# Mutating a minibinder against a HicB family protein

The site on this HicB family protein from Planctomycetota posed a mixed chemical problem. An exposed strand edge offered backbone hydrogen bonds, the helix beside it presented a largely nonpolar face, and acidic side chains lined the rim. A binder had to cover the greasy surface without leaving the polar groups stranded.

Target sequence: MSTRSKESSGRKAKASKLLDRPFDPALLKRARKIACGYRLVLEVDKEAGFIGSSVELPGVFADGPTPDSCVEATQQALAFAVATMIECGQNPPAPASTDKRDVQVNVRLTAHEKSLLQEAARRLGFKGISDFVRIAALERTSAA

Starting minibinder, 75 residues: MIRFTREEIREIRRIFRETPGPAQILARDPDGRIYLVFKTGDSIAVIGPLTEERALFLYRRVPKPLIEAFRSLRR

Predicted complex (target, then binder):
Amino acid sequence: MSTRSKESSGRKAKASKLLDRPFDPALLKRARKIACGYRLVLEVDKEAGFIGSSVELPGVFADGPTPDSCVEATQQALAFAVATMIECGQNPPAPASTDKRDVQVNVRLTAHEKSLLQEAARRLGFKGISDFVRIAALERTSAA
Amino acid sequence: MIRFTREEIREIRRIFRETPGPAQILARDPDGRIYLVFKTGDSIAVIGPLTEERALFLYRRVPKPLIEAFRSLRR
Repeated sequence: MSTRSKESSGRKAKASKLLDRPFDPALLKRARKIACGYRLVLEVDKEAGFIGSSVELPGVFADGPTPDSCVEATQQALAFAVATMIECGQNPPAPASTDKRDVQVNVRLTAHEKSLLQEAARRLGFKGISDFVRIAALERTSAA
Repeated sequence: MIRFTREEIREIRRIFRETPGPAQILARDPDGRIYLVFKTGDSIAVIGPLTEERALFLYRRVPKPLIEAFRSLRR
């Protein structure tokens, strides 16, 4: 896995300014597999429609007029970034989370904050803290 | 997300949307950091920050039908 990046062909190719040299297909496949595990973040944008980024590689992002096109472009950029890291002898970051859901926001709370939110959820008739937080946040956005 | 590159990227995005076909460019932000900006489908993507070596390496890997038009901007 990590030894693949020792090819160092990028050193020679950068110095020689060779153009139109696509990624090795096997390397790109590996890079796509790694990037596919990264946590994506989508944001609505007034001009572009959507902007996508990742937690693991925050300097990589893309836009798109639809969520699907934005995700596709972001994942492609992530795959290119990972492939370049491997070719240059760098280790790409490991995925930040193992959560199985397609999109999840993780919020860290103090024990006091958790107690307050649990009590409010209970008092207002929610099944649990998750339901309360999700519904309260969605009401603030009116975007549900 | 890199906040310092947003304004520069928005201008590059406008240019790329008006340019037919695939496009890419190496861009510097005000702090001197290098980013590859490229067009893919109906989207504009950004990869950075990059060292000069990694930026040139990545630039060669991404398809470049308009590479001659952007060559003077590479650094």

All structures and binding effects described here came from computation, not experiment.

In the starting model, binder residues I44 to G48, running along strand 3 into the next loop, paired with the target's G59 to D63. Arginines in and just after binder helix 1 met the acidic rim, while helix 2 lay against the target's F23, F80 and T84. Mutations always refer to the binder. Each mutant was built on the running best, initially the starting design, and compared with it.

## R10I/F38W

R10I/F38W reduced predicted binding. Isoleucine, having no charge, gave up the salt bridge from helix 1 to the target's E47. On strand 2, tryptophan preserved phenylalanine's packing on target A77 and F80 and added a hydrogen bond to Q76, but the binder's T40 left target A73. The lost charge pair, the bulkier ring or both may have been responsible.

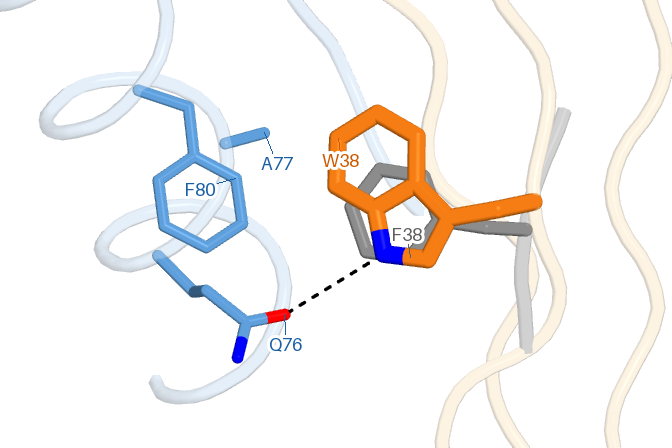
F38W near target Q76, A77 and F80, with the old side chain gray, the new one orange and target residues blue. Only one of the repeated predictions is pictured each time, with dashes for its possible hydrogen bonds; the text goes by what most predictions agree on, which may be fewer bonds.

## F38H/I44S

With F38H/I44S, the modelled interaction became much weaker, and no reliable complex emerged. F38 had covered the target's A77 and F80, a nonpolar patch probably ill suited to histidine. I44 had bonded to target D63 through its backbone, which serine could also do, although serine favors strands less than isoleucine.

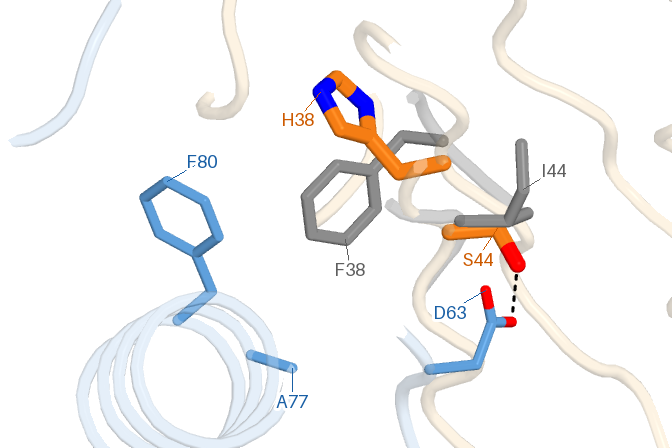
I44S and F38H with target D63, A77 and F80.

## R13Q/F38M/R61A/K64Q

R13Q/F38M/R61A/K64Q was predicted to be strongly deleterious, leaving the binder's placement uncertain. It removed the arginines that had formed salt bridges with target D63 and E87, along with R61's packing on target R21, P22 and F23. The ring at position 38 went too, whereas K64 had only grazed the target's D20. No single mutation could be blamed.

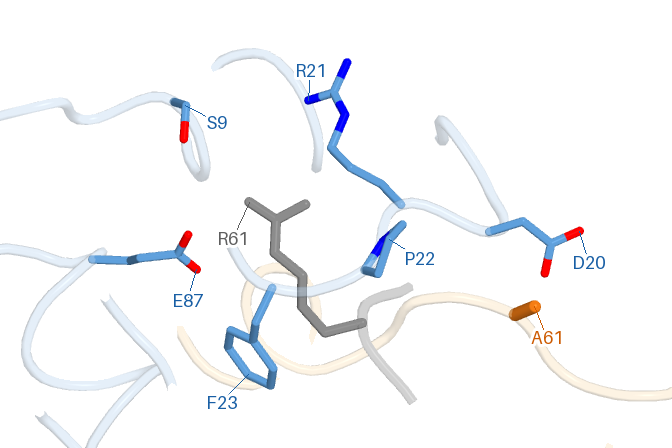
R61A, laid onto the earlier design's pose, near target R21, P22, F23 and E87.

## I9V/D42H/L58H/R60W

I9V/D42H/L58H/R60W gave a predicted loss, and the binder shifted. The shorter V9 no longer reached target F61, and H42 let go of target P65. On helix 2, H58 hydrogen-bonded to the target's T84 but abandoned F23 and F80. W60 retained packing on target L19 without arginine's bonds to the L18 and R21 backbone. The new polar contact apparently did not repay these losses.

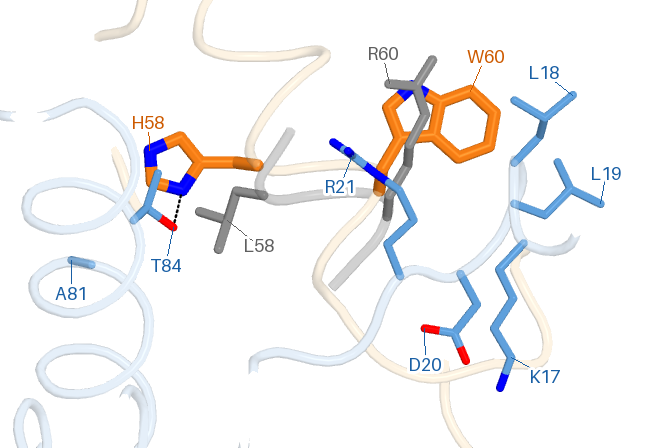
R60W and L58H near target L18, L19, R21 and T84.

## L58A/R74K

L58A/R74K was computed to be highly unfavorable. Leucine had filled the space among the target's F23, F80 and T84, while alanine scarcely reached T84. The binder moved, and its I9, D42 and I47 lost packing contacts. Neither residue at position 74 engaged the target steadily, so the missing leucine bulk was the likelier cause.

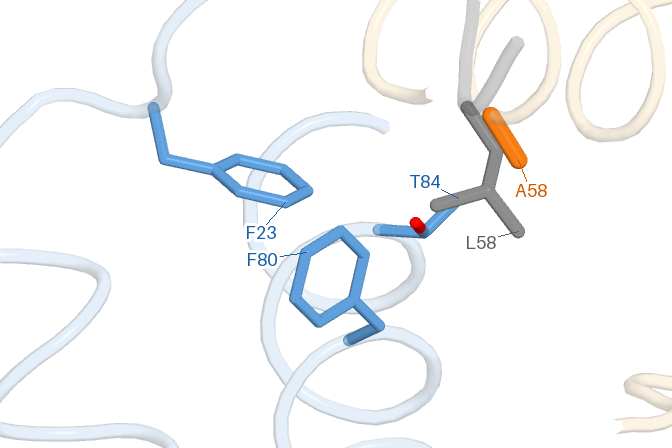
L58A facing target F23, F80 and T84.

## G48W/L56V

Predicted binding fell sharply with G48W/L56V, and no dependable binding geometry was found. G48 had closed the strand pairing with a backbone hydrogen bond to target G59. Tryptophan may have crowded that junction or resisted a conformation available to glycine. L56 had no lasting target contact, though valine could have unsettled helix 2.

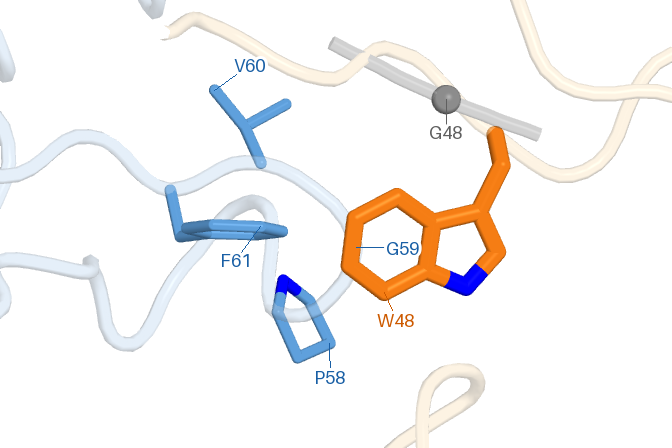
G48W beside target P58, G59, V60 and F61.

## L56Q/R61Y

L56Q/R61Y produced a large predicted loss, with no trustworthy model of the complex. R61 had combined packing, a hydrogen bond to the target's R21 backbone and a salt bridge to E87. Tyrosine could pack but could not supply the charge. Glutamine at position 56, away from the target, may also have disturbed the binder's fold.

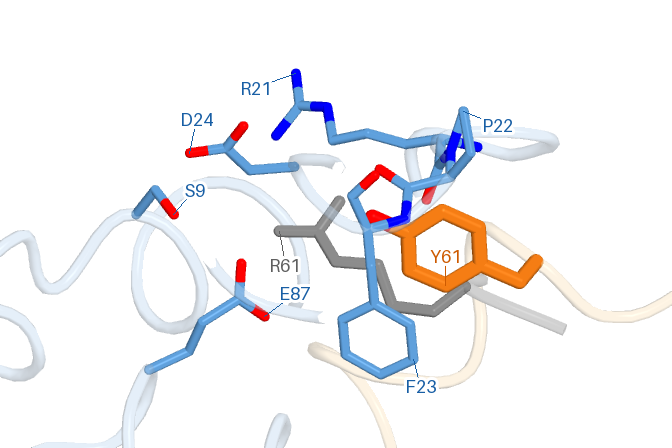
R61Y, laid onto the earlier design's pose, near target R21, P22, F23 and E87.

## T40S/V46K

T40S/V46K greatly weakened the modelled interaction, and the docking became unreliable. V46 had both paired with the backbone of target F61 and packed against it, a role that suits a branched, nonpolar residue better than a flexible, charged lysine. Serine also lacked the methyl of T40, which had rested on target A73 while hydrogen-bonding to Q76.

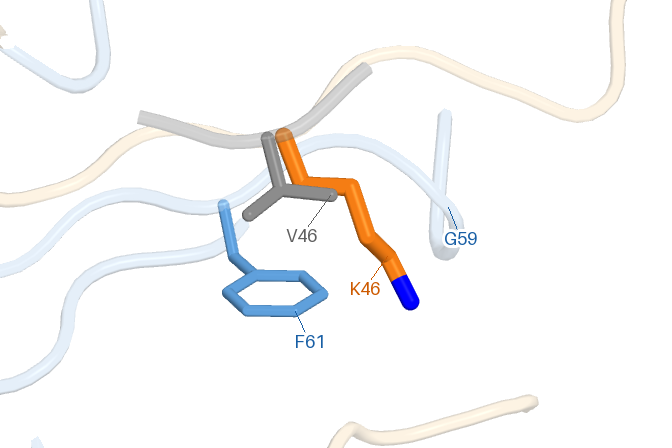
V46K, laid onto the earlier design's pose, beside target G59 and F61.

## I44Y/V62W

I44Y/V62W was computed to be very unfavorable and yielded no convincing complex. Large aromatics replaced compact aliphatic residues at the strand pairing with target D63 and in the loop touching target F80. Crowding at either spot was plausible, but could not be checked without a settled structure.

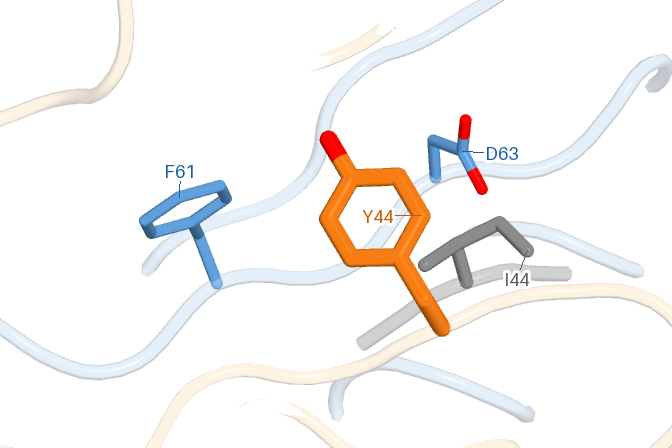
I44Y near target F61 and D63.

## F4H/Q24I/R54Q/F57R

F4H/Q24I/R54Q/F57R improved predicted binding and became the running best. Positions 4 and 24 had made no stable target contacts. Now H4 hydrogen-bonded to the target's G59 backbone and packed on G59 and F61, while I24, on strand 1, packed on target L19, P22 and F80. Q54 kept arginine's contacts with target T84 and Q90 and added C88, whereas R57 only brushed E87, where phenylalanine had packed.

The binder shifted, gaining a salt bridge from R6 to target D45 but losing T40's contacts and L58's packing on target F80. Broader nonpolar coverage may have driven the gain, though no mutation was isolated.

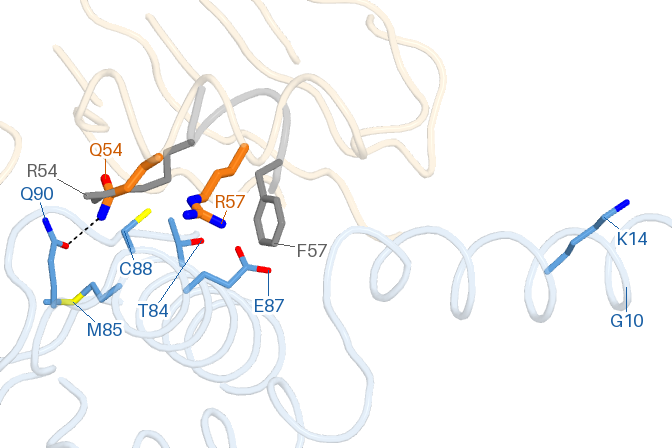
R54Q and F57R near target T84, E87, C88 and Q90.

## H4F/S43N

The modelled interaction grew stronger with H4F/S43N, which was carried forward. The restored phenylalanine traded histidine's hydrogen bond for packing across the target's G59, V60 and F61. In the loop before strand 3, asparagine kept serine's bond to the target D63 backbone and, being longer, also bonded to S69 and packed on A73. The binder's R3 gained a hydrogen bond to the target V55 backbone.

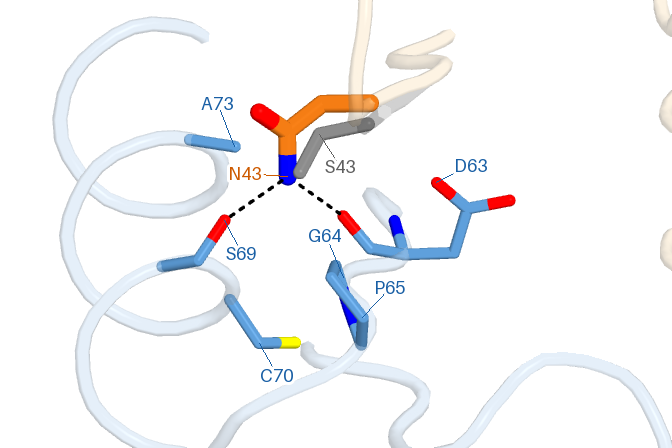
S43N near target D63, S69 and A73.

## F4L/I47L

F4L/I47L was predicted to be severely deleterious. Of their predecessors' target partners, L4 retained only F61 and L47 only A81, giving up V60, A77 and F80. The binder's R3 also lost its bonds to the target backbone at S54 and V55. Both positions stayed hydrophobic, which suggested that shape mattered.

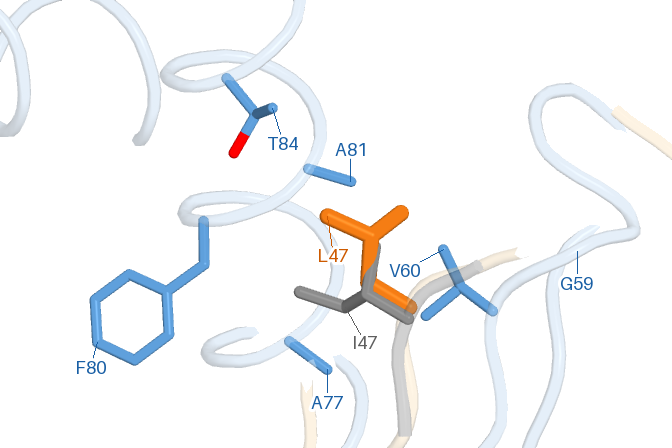
I47L among target V60, A77, F80 and A81.

## V46T/I47V

V46T/I47V caused a steep predicted loss, and the binder could not be placed with confidence. Threonine put a hydroxyl where valine had packed on target F61. Valine at position 47 kept isoleucine's branching but was a carbon shorter, perhaps underfilling the pocket lined by target V60, A77, F80 and A81.

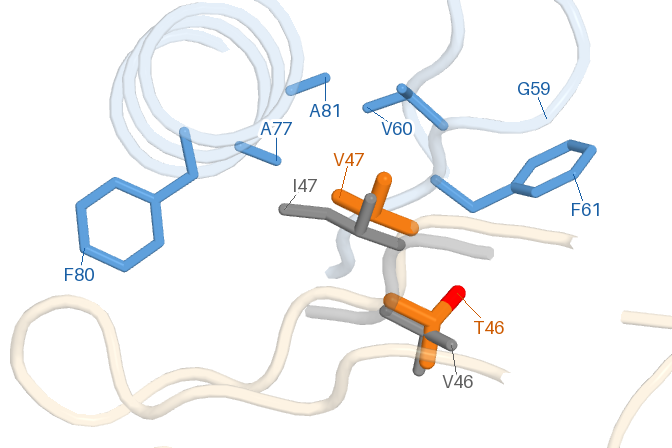
I47V and V46T near target V60, F61, A77, F80 and A81.

## I9L/F38V/I47M/E53W

Predicted binding was greatly reduced by I9L/F38V/I47M/E53W. L9 held target I51 but lost F61, and M47 reached target T84 at the expense of A77. V38 still touched target L19 and F80, and W53, like glutamate, packed on C88. The binder's R3 lost its hold on the target, although R10 gained a salt bridge to target E47. These exchanges did not readily explain so large a drop.

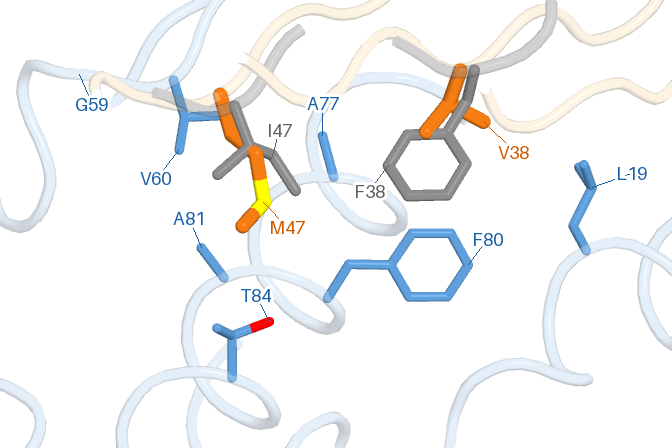
I47M and F38V near target L19, V60, A77, F80 and T84.

## I12L/F38S/K39R/L58Y

I12L/F38S/K39R/L58Y made the modelled interaction far weaker, with no credible binding arrangement. Serine removed the ring that had covered target L19 and F80, and tyrosine added bulk where L58 had met target F23. I12 had packed on target F61, while K39 had hardly reached L19. Several nonpolar contacts were probably disrupted together.

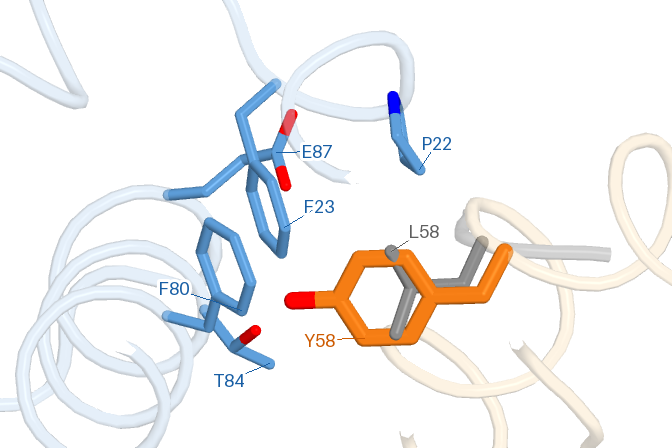
L58Y, laid onto the earlier design's pose, near target F23, F80 and T84.

## A45S/Q54E

A45S/Q54E was computed to be unfavorable. On strand 3, alanine's packing against target A62 gave way to glancing contacts from the more polar serine. E54 still packed on target T84 and C88 but lost the hydrogen bond to Q90, possibly because glutamate, unlike glutamine or arginine, cannot donate one from its side chain. The binder shifted, and its M1 left target P58 and G59.

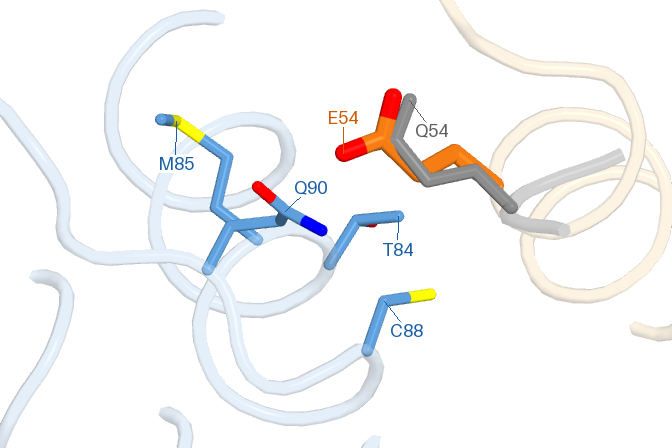
Q54E near target T84, C88 and Q90.

## F4Y/R6K

F4Y/R6K lowered predicted binding. Like histidine earlier, Y4 hydrogen-bonded to the target's G59 backbone and packed on G59 and F61 but missed V60. K6 did not sustain arginine's salt bridge to target E43 despite having the same charge, perhaps for want of the broad guanidinium group. The binder's R3 again lost its bonds to the target backbone.

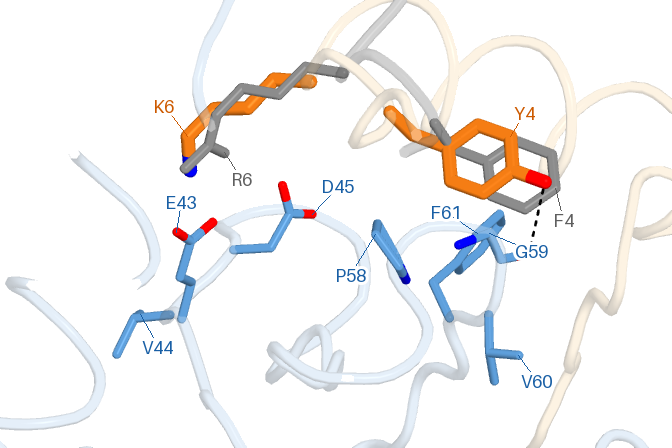
F4Y and R6K near target E43, G59, V60 and F61.

## I2R/I44L

I2R/I44L was predicted to be beneficial and became the running best. I2 had only skimmed the target's P58 and G59, whereas R2 made a backbone-to-backbone hydrogen bond with G59. L44 kept isoleucine's backbone bonds to target D63. The N-terminal loop may have sat better, but these contacts did not explain why either side chain would be preferred.

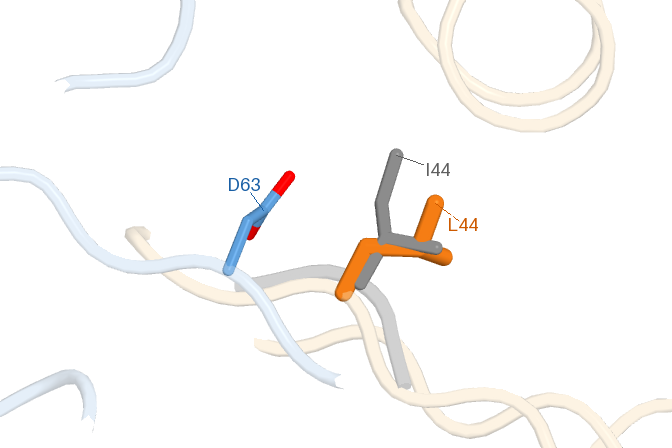
I44L beside target D63.

## The resulting design

The I2R/I44L mutant was the best overall, with a confidently modelled interface and much stronger predicted binding than the start. It carried I2R/Q24I/S43N/I44L/R54Q/F57R, position 4 having returned to phenylalanine.

Final sequence: MRRFTREEIREIRRIFRETPGPAIILARDPDGRIYLVFKTGDNLAVIGPLTEEQALRLYRRVPKPLIEAFRSLRR

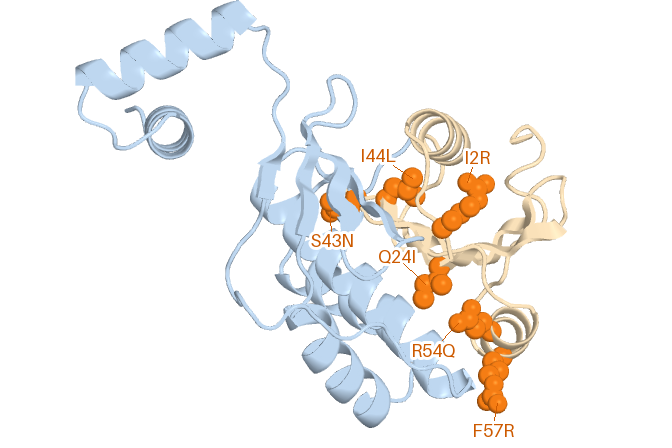
The final complex, with the target pale blue, the binder pale orange and side chains that differ from the start as orange spheres.

## What the predictions favored

The predictions favored a binder strand paired with the target's G59 to D63, carrying leucine or isoleucine at binder position 44, then A45, V46, I47 and G48. Around it they favored closely fitted nonpolar groups: the binder's F4, I9 and I12 on target F61, I24 and F38 over target L19, F38 and I47 against target F80, and L58 between target F23 and T84.

At the rim, the preferred arrangement had binder arginines 6, 13 and 61 facing the target's acidic E43, D45, E47, D63 and E87. The neutral amides of binder N43 and Q54 supplied hydrogen bonds near target S69 and Q90.

The changes to avoid, by these predictions, were polar side chains in the paired strand, bulk at binder position 48, shrinking L58, removing those arginines, and replacing F38 or I47, even conservatively. Because every mutant combined mutations, these preferences remained inferences from groups of changes.